# Antibody substitutions at the strand face and termini of ribosomal protein uL22

The binder, an antibody Fv, covers a patch of uL22 formed by exposed β-strands, the amino terminus, the end of a helix and the carboxy-terminal tail. This large ribosomal subunit protein comes from the Patescibacteria group. All structures and outcomes here are computed predictions, and none is an experimental measurement.

Target: MEYTATAKYLRISTRKVRLVADAIRLLSPEQALQQLSRMPKRSGMFLKKIIDSALANAHGKNQKSPESLRFLRIDVSQGPSMKRWHAVSKGTAHAYKKRMTHIRVVLTDDVDITEHKTVKGGKR

Starting design: VH: EVQLVESGGGLVQPGRSLRLSCAASGFTFGDKSMHWARQVPGKGLEWVSGISGSGGHIEYADSVKGRFAMSRDNAKNSLYLEMNSLRTEDTALYYCAKRTVYGGRRLVGVLGVWGQGTTVTVSS VL: DIQMTQSPSSLSASVGDRVTITCRASQSTYNPASWYQQKPGKAPKLLINSAGTLQSGVPPWFSGSGSGTDFTLTISSLQPEDFATYYCQQYEDNRLTFGQGTKVEIK

A model of the two together, with the target as the first chain:
């Protein structure tokens, strides 16, 4: 089974969120939460909340503990831009865009030995 | 080798009940999501229901919800479908299928292994 | 539920032809569709998972593509053994939906 949480229209750079998501994709959800709780970044806070929501959904539906779940997918996509204006001196204004991000976390409780093999960083 | 063998099909009158079984072998049954699907002869596939590895989470197609009950016995490596209040439109070949999960950063919700099916005919 | 509308319902083609089967979801999805092959009297066989990976033993002339609502199975050079019915499948919120199927007949 799969358990999901989605947050849309987050006011944060998609690139910043992707960097953090890439760092945690191969961790267990429990390990990911531990790393995110130590991280002084807004992208970490958003991901932590979404992972907590997915874990709560899994617990409510199937009473699964965080240790029995795996990340199936963490999707980070660019949302719509908001056009903004700010004044510059002498009555002029510049248009700029404020970008937004969508995040979707998918957890699974289906464990398969072939799906669990991670490629360790080979030295050779 | 993964094998799924369905049984319990037959001819029944509308409004009656029938119980299907699926015997599983060649994998760790208790930690895998399992599904029922059906096919009217000469027509397409229809998903019927799915159950988590523990049995704690069950989903049904709207066409059978409230009439069918899916269950499993992990000690016997067996999957069950109790079909109540049968209708003529429930006439089909019923398949047992194992969900396959692929690791990494991809979502997978596919039926990787299928049984040969058991026929249910609902007729006056 | 997400409905999957598959097109065409049937087609006839010659050996060596390029065959394209489409599937449309009733709403946008974040996964590509999975694809199954079924030969008469046999259980369905998984060809392509939602990650776009061919399953073991699937010939290299099969490919899948698409995103959002529109998905495509392509048989780049149809072989006599590819006579079958093909189904797309979507998986969302622990519920599955199949397309209606496409019967591929060899001329």
């Amino acid at each position: 089974m799969e358990y999901t949480a989605t947050a849309k229209y987050l006011r944060i750079s998609t690139r910043k969120v992707r960097l953090v998501a890439d760092a945690i994709r191969l961790l267990s959800p429990e390990q990911a939460l531990q790393q995110l709780s130590r991280m002084p970044k807004r992208s970490g806070m958003f991901l932590k909340k979404i992972i907590d929501s997915a874990l709560a959904n899994a617990h409510g539906k199937n009473q699964k503990s965080p240790e029995s779940l795996r990340f199936l997918r963490i999707d980070v996509s660019q949302g719509p831009s908001m056009k903004r204006w700010h004044a510059v001196s002498k009555g002029t204004a510049h248009a700029y865009k404020k970008r937004m991000t969508h995040i979707r976390v998918v957890l699974t409780d289906d464990v398969d030995i072939t799906e669990h093999k991670t490629v360790k960083g080979g030295k050779r | 080798e993964v094998q799924l063998v369905e049984s319990g099909g037959g001819l029944v009158q509308p409004g009656r009940s029938l119980r299907l079984s699926c015997a599983a072998s060649g994998f760790t049954f208790g930690d895998k999501s399992m599904h029922w699907a059906r096919q009217v002869p000469g027509k397409g596939l229809e998903w019927v229901s799915g159950i988590s590895g523990s049995g704690g989470h069950i989903e049904y197609a709207d066409s059978v919800k409230g009439r069918f009950a899916m269950s499993r016995d992990n000690a016997k490596n067996s999957l069950y479908l109790e079909m109540n209040s049968l209708r003529t439109e429930d006439t089909a070949l019923y398949y047992c299928a194992k969900r396959t999960v692929y690791g990494g950063r991809r979502l997978v919700g596919v039926l990787g292994v299928w049984g040969q099916g058991t026929t249910v005919t609902v007729s006056s | 539920d997400i409905q999957m509308t598959q097109s065409p319902s049937s087609l006839s083609a010659s050996v060596g032809d390029r065959v394209t089967i489409t599937c449309r979801a009733s709403q946008s999805t974040y996964n590509p569709a999975s694809w199954y092959q079924q030969k008469p009297g046999k259980a369905p066989k998984l060809l392509i998972n939602s990650a776009g990976t061919l399953q073991s033993g699937v010939p290299p002339w099969f490919s899948g593509s698409g995103s959002g609502t529109d998905f495509t199975l392509t048989i780049s050079s149809l072989q006599p053994e590819d006579f079958a019915t093909y189904y797309c499948q979507q998986y969302e919120d622990n519920r599955l939906t199949f397309g209606q199927g496409t019967k591929v007949e060899i001329k």

Numbering is sequential along each chain. Each mutant is compared with the working design, the best so far, and is discarded unless stated otherwise. Substitutions come in pairs, so explanations are inferences.

## The strand face and helix end

Heavy-chain L107Q with light-chain Y30H scores far below the working design. Leu107 rests against target Leu72, and Tyr30 against target Arg104. The mutant cannot be placed reliably, so its contacts are unknown, but a polar amide is plausibly a poor partner for leucine.

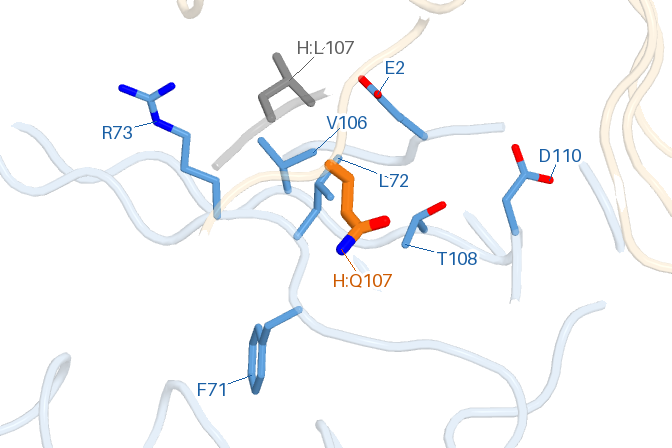
Heavy-chain L107Q on the earlier pose near target Leu72 and Arg73, with the old side chain gray, the new one orange and target residues blue. The close-ups each come from a single predicted structure, whose polar contacts are dashed; the text counts only contacts that most of the models share.

Combining heavy-chain R105E and light-chain E92Y gives a score far below the working design, with no dependable pose. Glutamate could relieve repulsion between Arg105 and target Arg25, but tyrosine cannot keep the salt bridge from Glu92 to target Arg104.

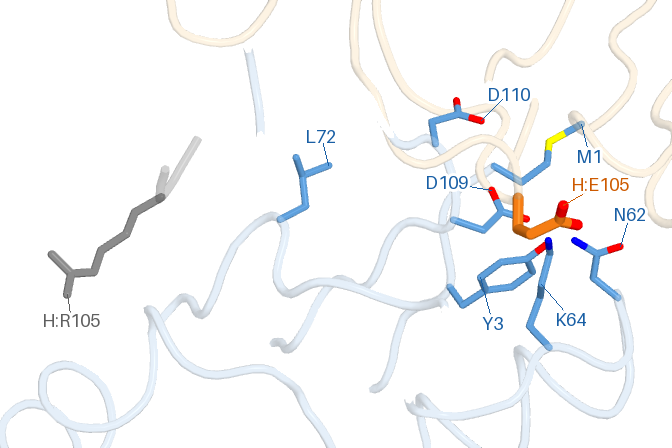
Heavy-chain R105E on the earlier pose, with target Leu72, Asp109 and Asp110.

The light-chain pair Y30D and N31F also scores far below. It removes the ring against target Arg104 and the amide that hydrogen-bonds to target Arg73, and the placement becomes uncertain.

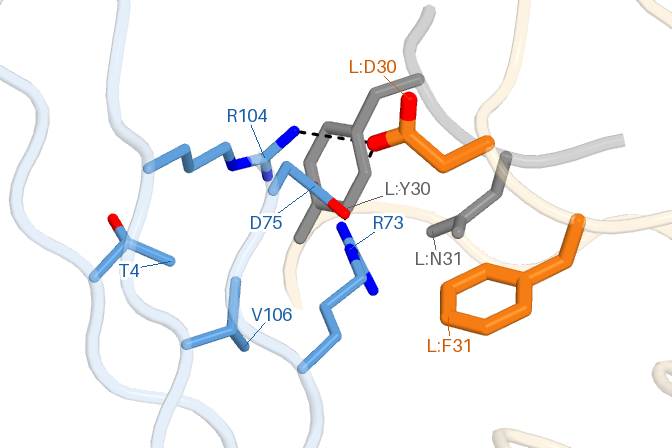
Light-chain Y30D and N31F with target Arg73, Asp75 and Arg104.

With heavy-chain S54Q as its partner, light-chain Y30D scores below the working design, though less severely. Ser54 originally hydrogen-bonds to target Asn62, and no clear pose shows whether the longer glutamine can. The missing ring at position 30 may burden both Y30D mutants.

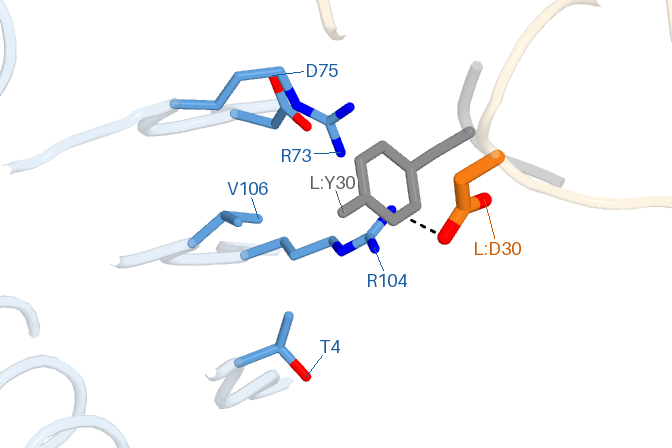
Light-chain Y30D with target Arg73, Asp75 and Arg104.

## The amino terminus and tail

Heavy-chain I51Y and Y102N together score far below the working design and leave the pose unresolved. Ile51 only grazes target Met1, so tyrosine there may disturb the antibody's own loop, while asparagine offers less surface than Tyr102 lays against target Glu115.

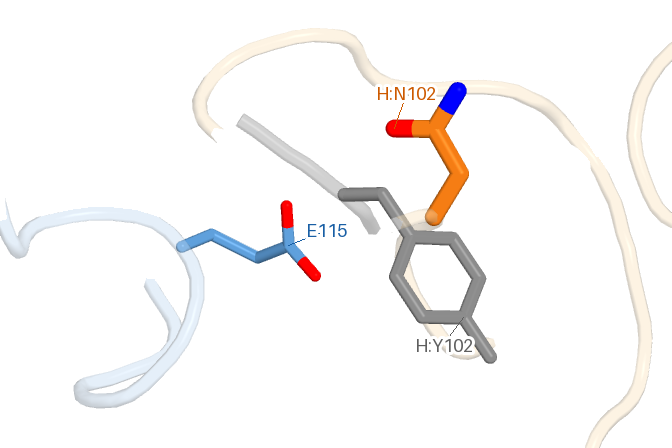
Heavy-chain Y102N on the earlier pose, beside target Glu115.

For heavy-chain R99H with light-chain Y30Q, the score falls far below. Arg99 contacts target Met1 and forms salt bridges with target Glu2 and Asp110. Histidine is shorter and mostly neutral, and may not reach these acids. The light-chain ring is lost too, and no trustworthy complex emerges.

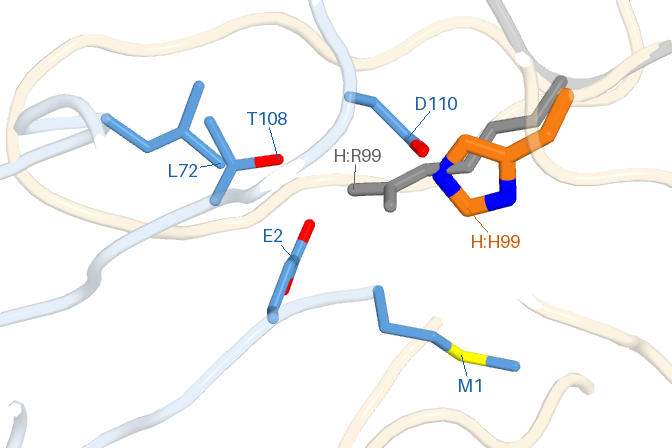
Heavy-chain R99H on the earlier pose, with target Met1, Glu2 and Asp110.

Heavy-chain H57F plus light-chain N94R scores far below, again without a settled pose. His57 lies against target Met1, Tyr3, Lys61 and Asn62 and hydrogen-bonds to Tyr3, which a phenylalanine side chain cannot do. Asn94 bonds to the backbone of target Glu2, a close fit that arginine may be too long to reproduce.

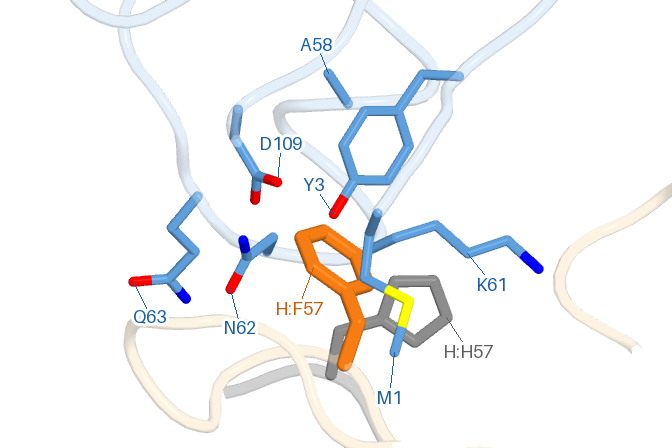
Heavy-chain H57F on the earlier pose, with target Tyr3, Lys61 and Asn62.

The mutant carrying heavy-chain R106W and light-chain N94Y likewise scores far below. Arg106 only brushes target Arg73, whereas Asn94 sits against target Met1 and Glu2. The placement is unreliable, but this second replacement of Asn94 suggests that its small amide matters.

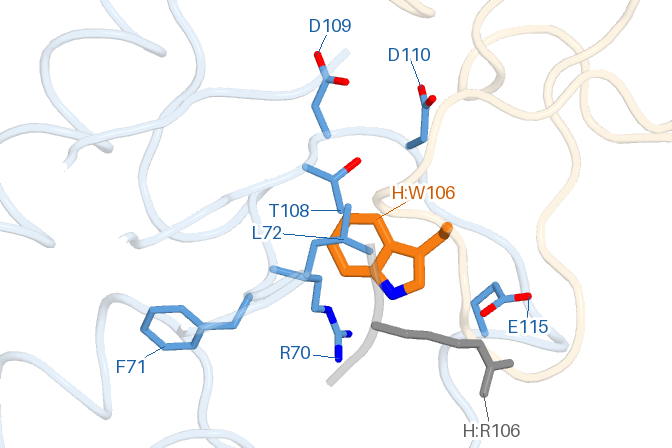
Heavy-chain R106W on the earlier pose, with target Arg70, Phe71 and Leu72.

Heavy-chain S33A and G56K yield a score far below the working design and no convincing arrangement. Alanine lacks the hydroxyl through which Ser33 bonds to target Asp110 and the Met1 backbone. Lysine may also bring an unwelcome positive charge near target Lys61, which Gly56 skims.

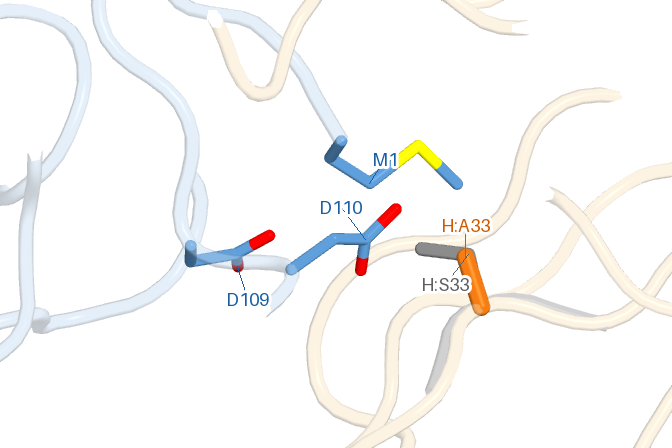
Heavy-chain S33A on the earlier pose, with target Met1, Asp109 and Asp110.

## CDR-L1 and the heavy-chain loops

Heavy-chain I51L with light-chain Y30S scores far below, and its position on the target is indeterminate. The leucine is a conservative change at the fringe of target Met1, making the loss of ring surface against target Arg104 the likelier cause.

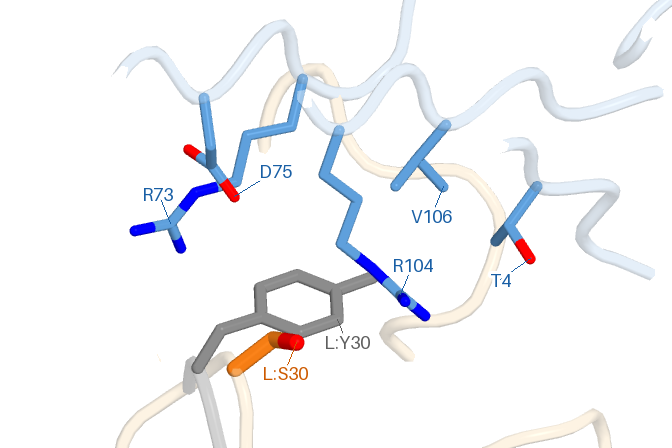
Light-chain Y30S on the earlier pose, with target Arg73, Asp75 and Arg104.

Heavy-chain D31N with light-chain Y30W scores above the working design and replaces it. Where tyrosine lies against target Arg104 alone, tryptophan also covers target Thr6, Asp75 and His102. Its broad indole appears to suit this face of the sheet, consistent with the lower scores of the mutants with smaller residues here.

Heavy-chain Asn31, like the aspartate before it, makes only glancing contact with target Asp109, Asp110 and Val111, but it removes a negative charge from an acidic neighborhood. Heavy-chain Arg105 also no longer lies close to the like charge of target Arg25. Any of these changes could contribute.

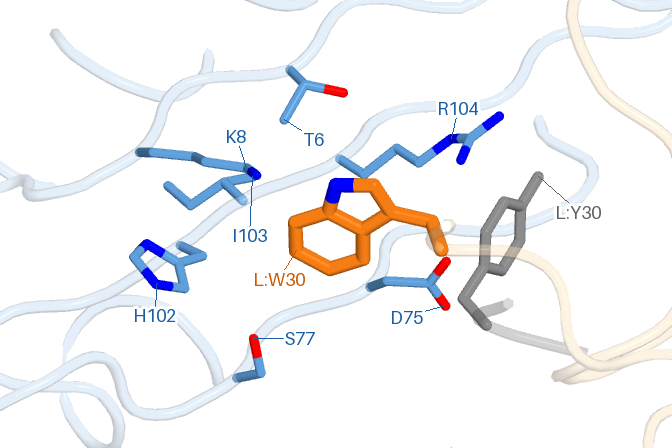
Light-chain Y30W with target Thr6, Asp75, His102 and Arg104.

Heavy-chain S52L and E59A score far below the new working design. Ser52 sits against target Met1, where leucine may be too bulky, and Glu59 lightly touches target Met1 and Lys61. With no credible pose, crowding cannot be distinguished from the loss of charge.

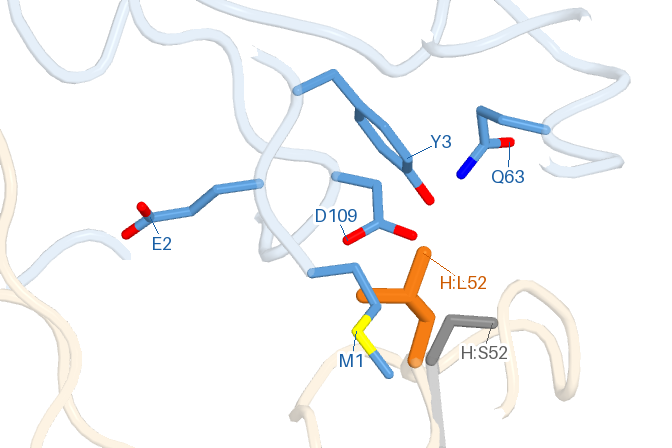
Heavy-chain S52L on the earlier pose, with target Met1, Glu2 and Tyr3.

Pairing heavy-chain V101I with light-chain N31D gives a score above the working design, and both are carried forward. Val101 at this stage contacts target Ile113; isoleucine, one carbon larger, also reaches target Leu72 and Asp110. Light-chain Asp31 exchanges a hydrogen bond to target Arg73 for salt bridges with both Arg73 and Arg104, which may outweigh its proximity to target Asp75. Heavy-chain Arg106 also settles against target Arg73.

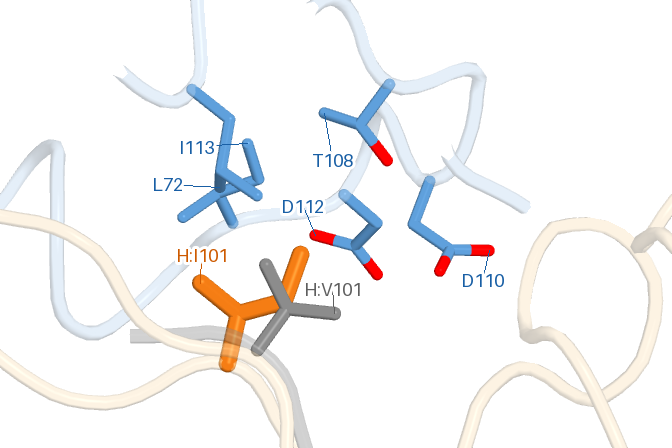
Heavy-chain V101I with target Leu72, Asp110 and Ile113.

## Around target Glu2 and the acidic loop

The heavy-chain substitutions K32H and R99Y score above the working design, which now takes on both. His32 stays against target Asp112, with a hydrogen bond in place of the lysine's salt bridge. Tyr99 gives up the arginine's salt bridges to target Glu2 and Asp110 and its hydrogen bond to target Thr108, but rests on both acids and hydrogen-bonds to Glu2.

Elsewhere, heavy-chain His57 gains a backbone hydrogen bond to target Asn62, and light-chain Trp30 extends to target Ile103. Close fit and hydrogen bonding can apparently stand in for positive charge here. Tyrosine reaches farther than histidine, which may explain the contrast with the R99H mutant.

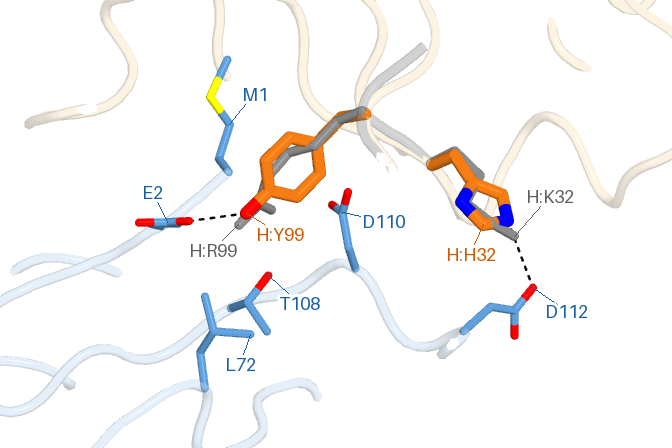
Heavy-chain R99Y and K32H with target Glu2, Asp110 and Asp112.

Heavy-chain V108T with light-chain P32R scores below the working design. Position 108 remains peripheral, near target Arg73. Unlike the proline, which has no steady target contact, Arg32 forms a salt bridge with target Glu2, but it also approaches target Arg73 and Arg104. Light-chain Glu92 gains a salt bridge to Arg104 while light-chain Asp31 loses its own, and Trp30 loses contact with target Thr6. Repulsion and rearrangement seem to cost more than the new ion pairs return.

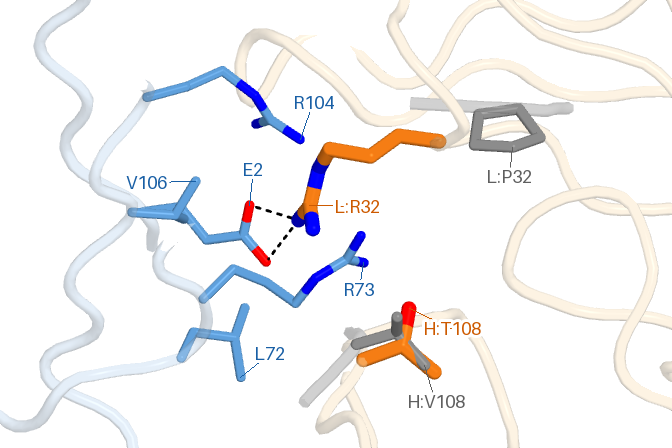
Light-chain P32R and heavy-chain V108T, with the old binder laid onto the new pose, near target Glu2, Arg73 and Arg104.

Heavy-chain S33Y and S54Y score far below the working design, with no firm placement. Ser54 by now only skirts target Asn62 and Lys64, but Ser33 still bonds to target Met1 and Asp110. Tyrosine probably holds its hydroxyl too far out to keep those bonds.

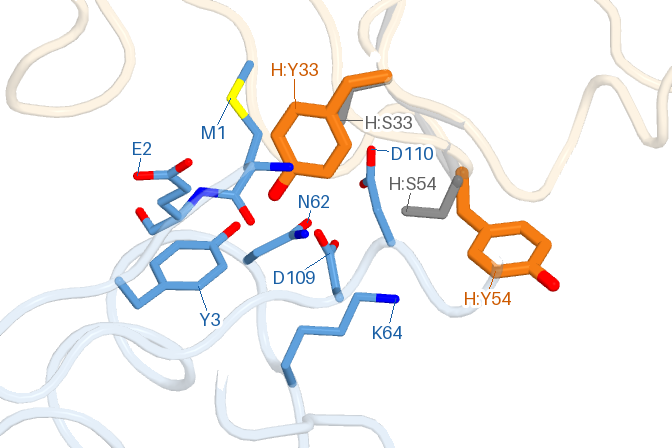
Heavy-chain S33Y and S54Y on the earlier pose, with target Met1, Asn62 and Asp110.

## The complete interface

The best design carries heavy-chain D31N, K32H, R99Y and V101I with light-chain Y30W and N31D. It scores far above the start, and its predicted interface is moderately confident.

Final design: VH: EVQLVESGGGLVQPGRSLRLSCAASGFTFGNHSMHWARQVPGKGLEWVSGISGSGGHIEYADSVKGRFAMSRDNAKNSLYLEMNSLRTEDTALYYCAKYTIYGGRRLVGVLGVWGQGTTVTVSS VL: DIQMTQSPSSLSASVGDRVTITCRASQSTWDPASWYQQKPGKAPKLLINSAGTLQSGVPPWFSGSGSGTDFTLTISSLQPEDFATYYCQQYEDNRLTFGQGTKVEIK

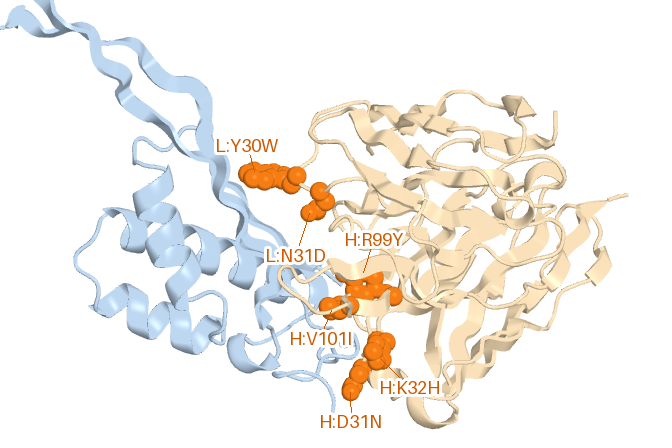
The final complex, with the target pale blue, the binder pale orange and the side chains that differ from the start as orange spheres.

On the strand face, the predictions favor a large aromatic at light-chain 30, over target Thr6, His102 and Arg104, and an acid at light-chain 31, between target Arg73 and Arg104. Aliphatic residues at heavy-chain 101 and 107 suit target Leu72 and Ile113, while heavy-chain 101 and 103 form backbone hydrogen bonds with target Thr114.

Around the amino terminus and acidic loop, they favor well-fitted hydrogen-bonding side chains: heavy-chain Asn31 and His32 for target Asp112, Ser33 for Met1 and Asp110, His57 for Tyr3, and both heavy-chain Tyr99 and light-chain Asn94 for Glu2.

With the caveat that no substitution is tested alone, they disfavor a smaller residue at light-chain 30, positive charge at light-chain 32, loss of the serine at heavy-chain 33, and added bulk at heavy-chain 52 or light-chain 94.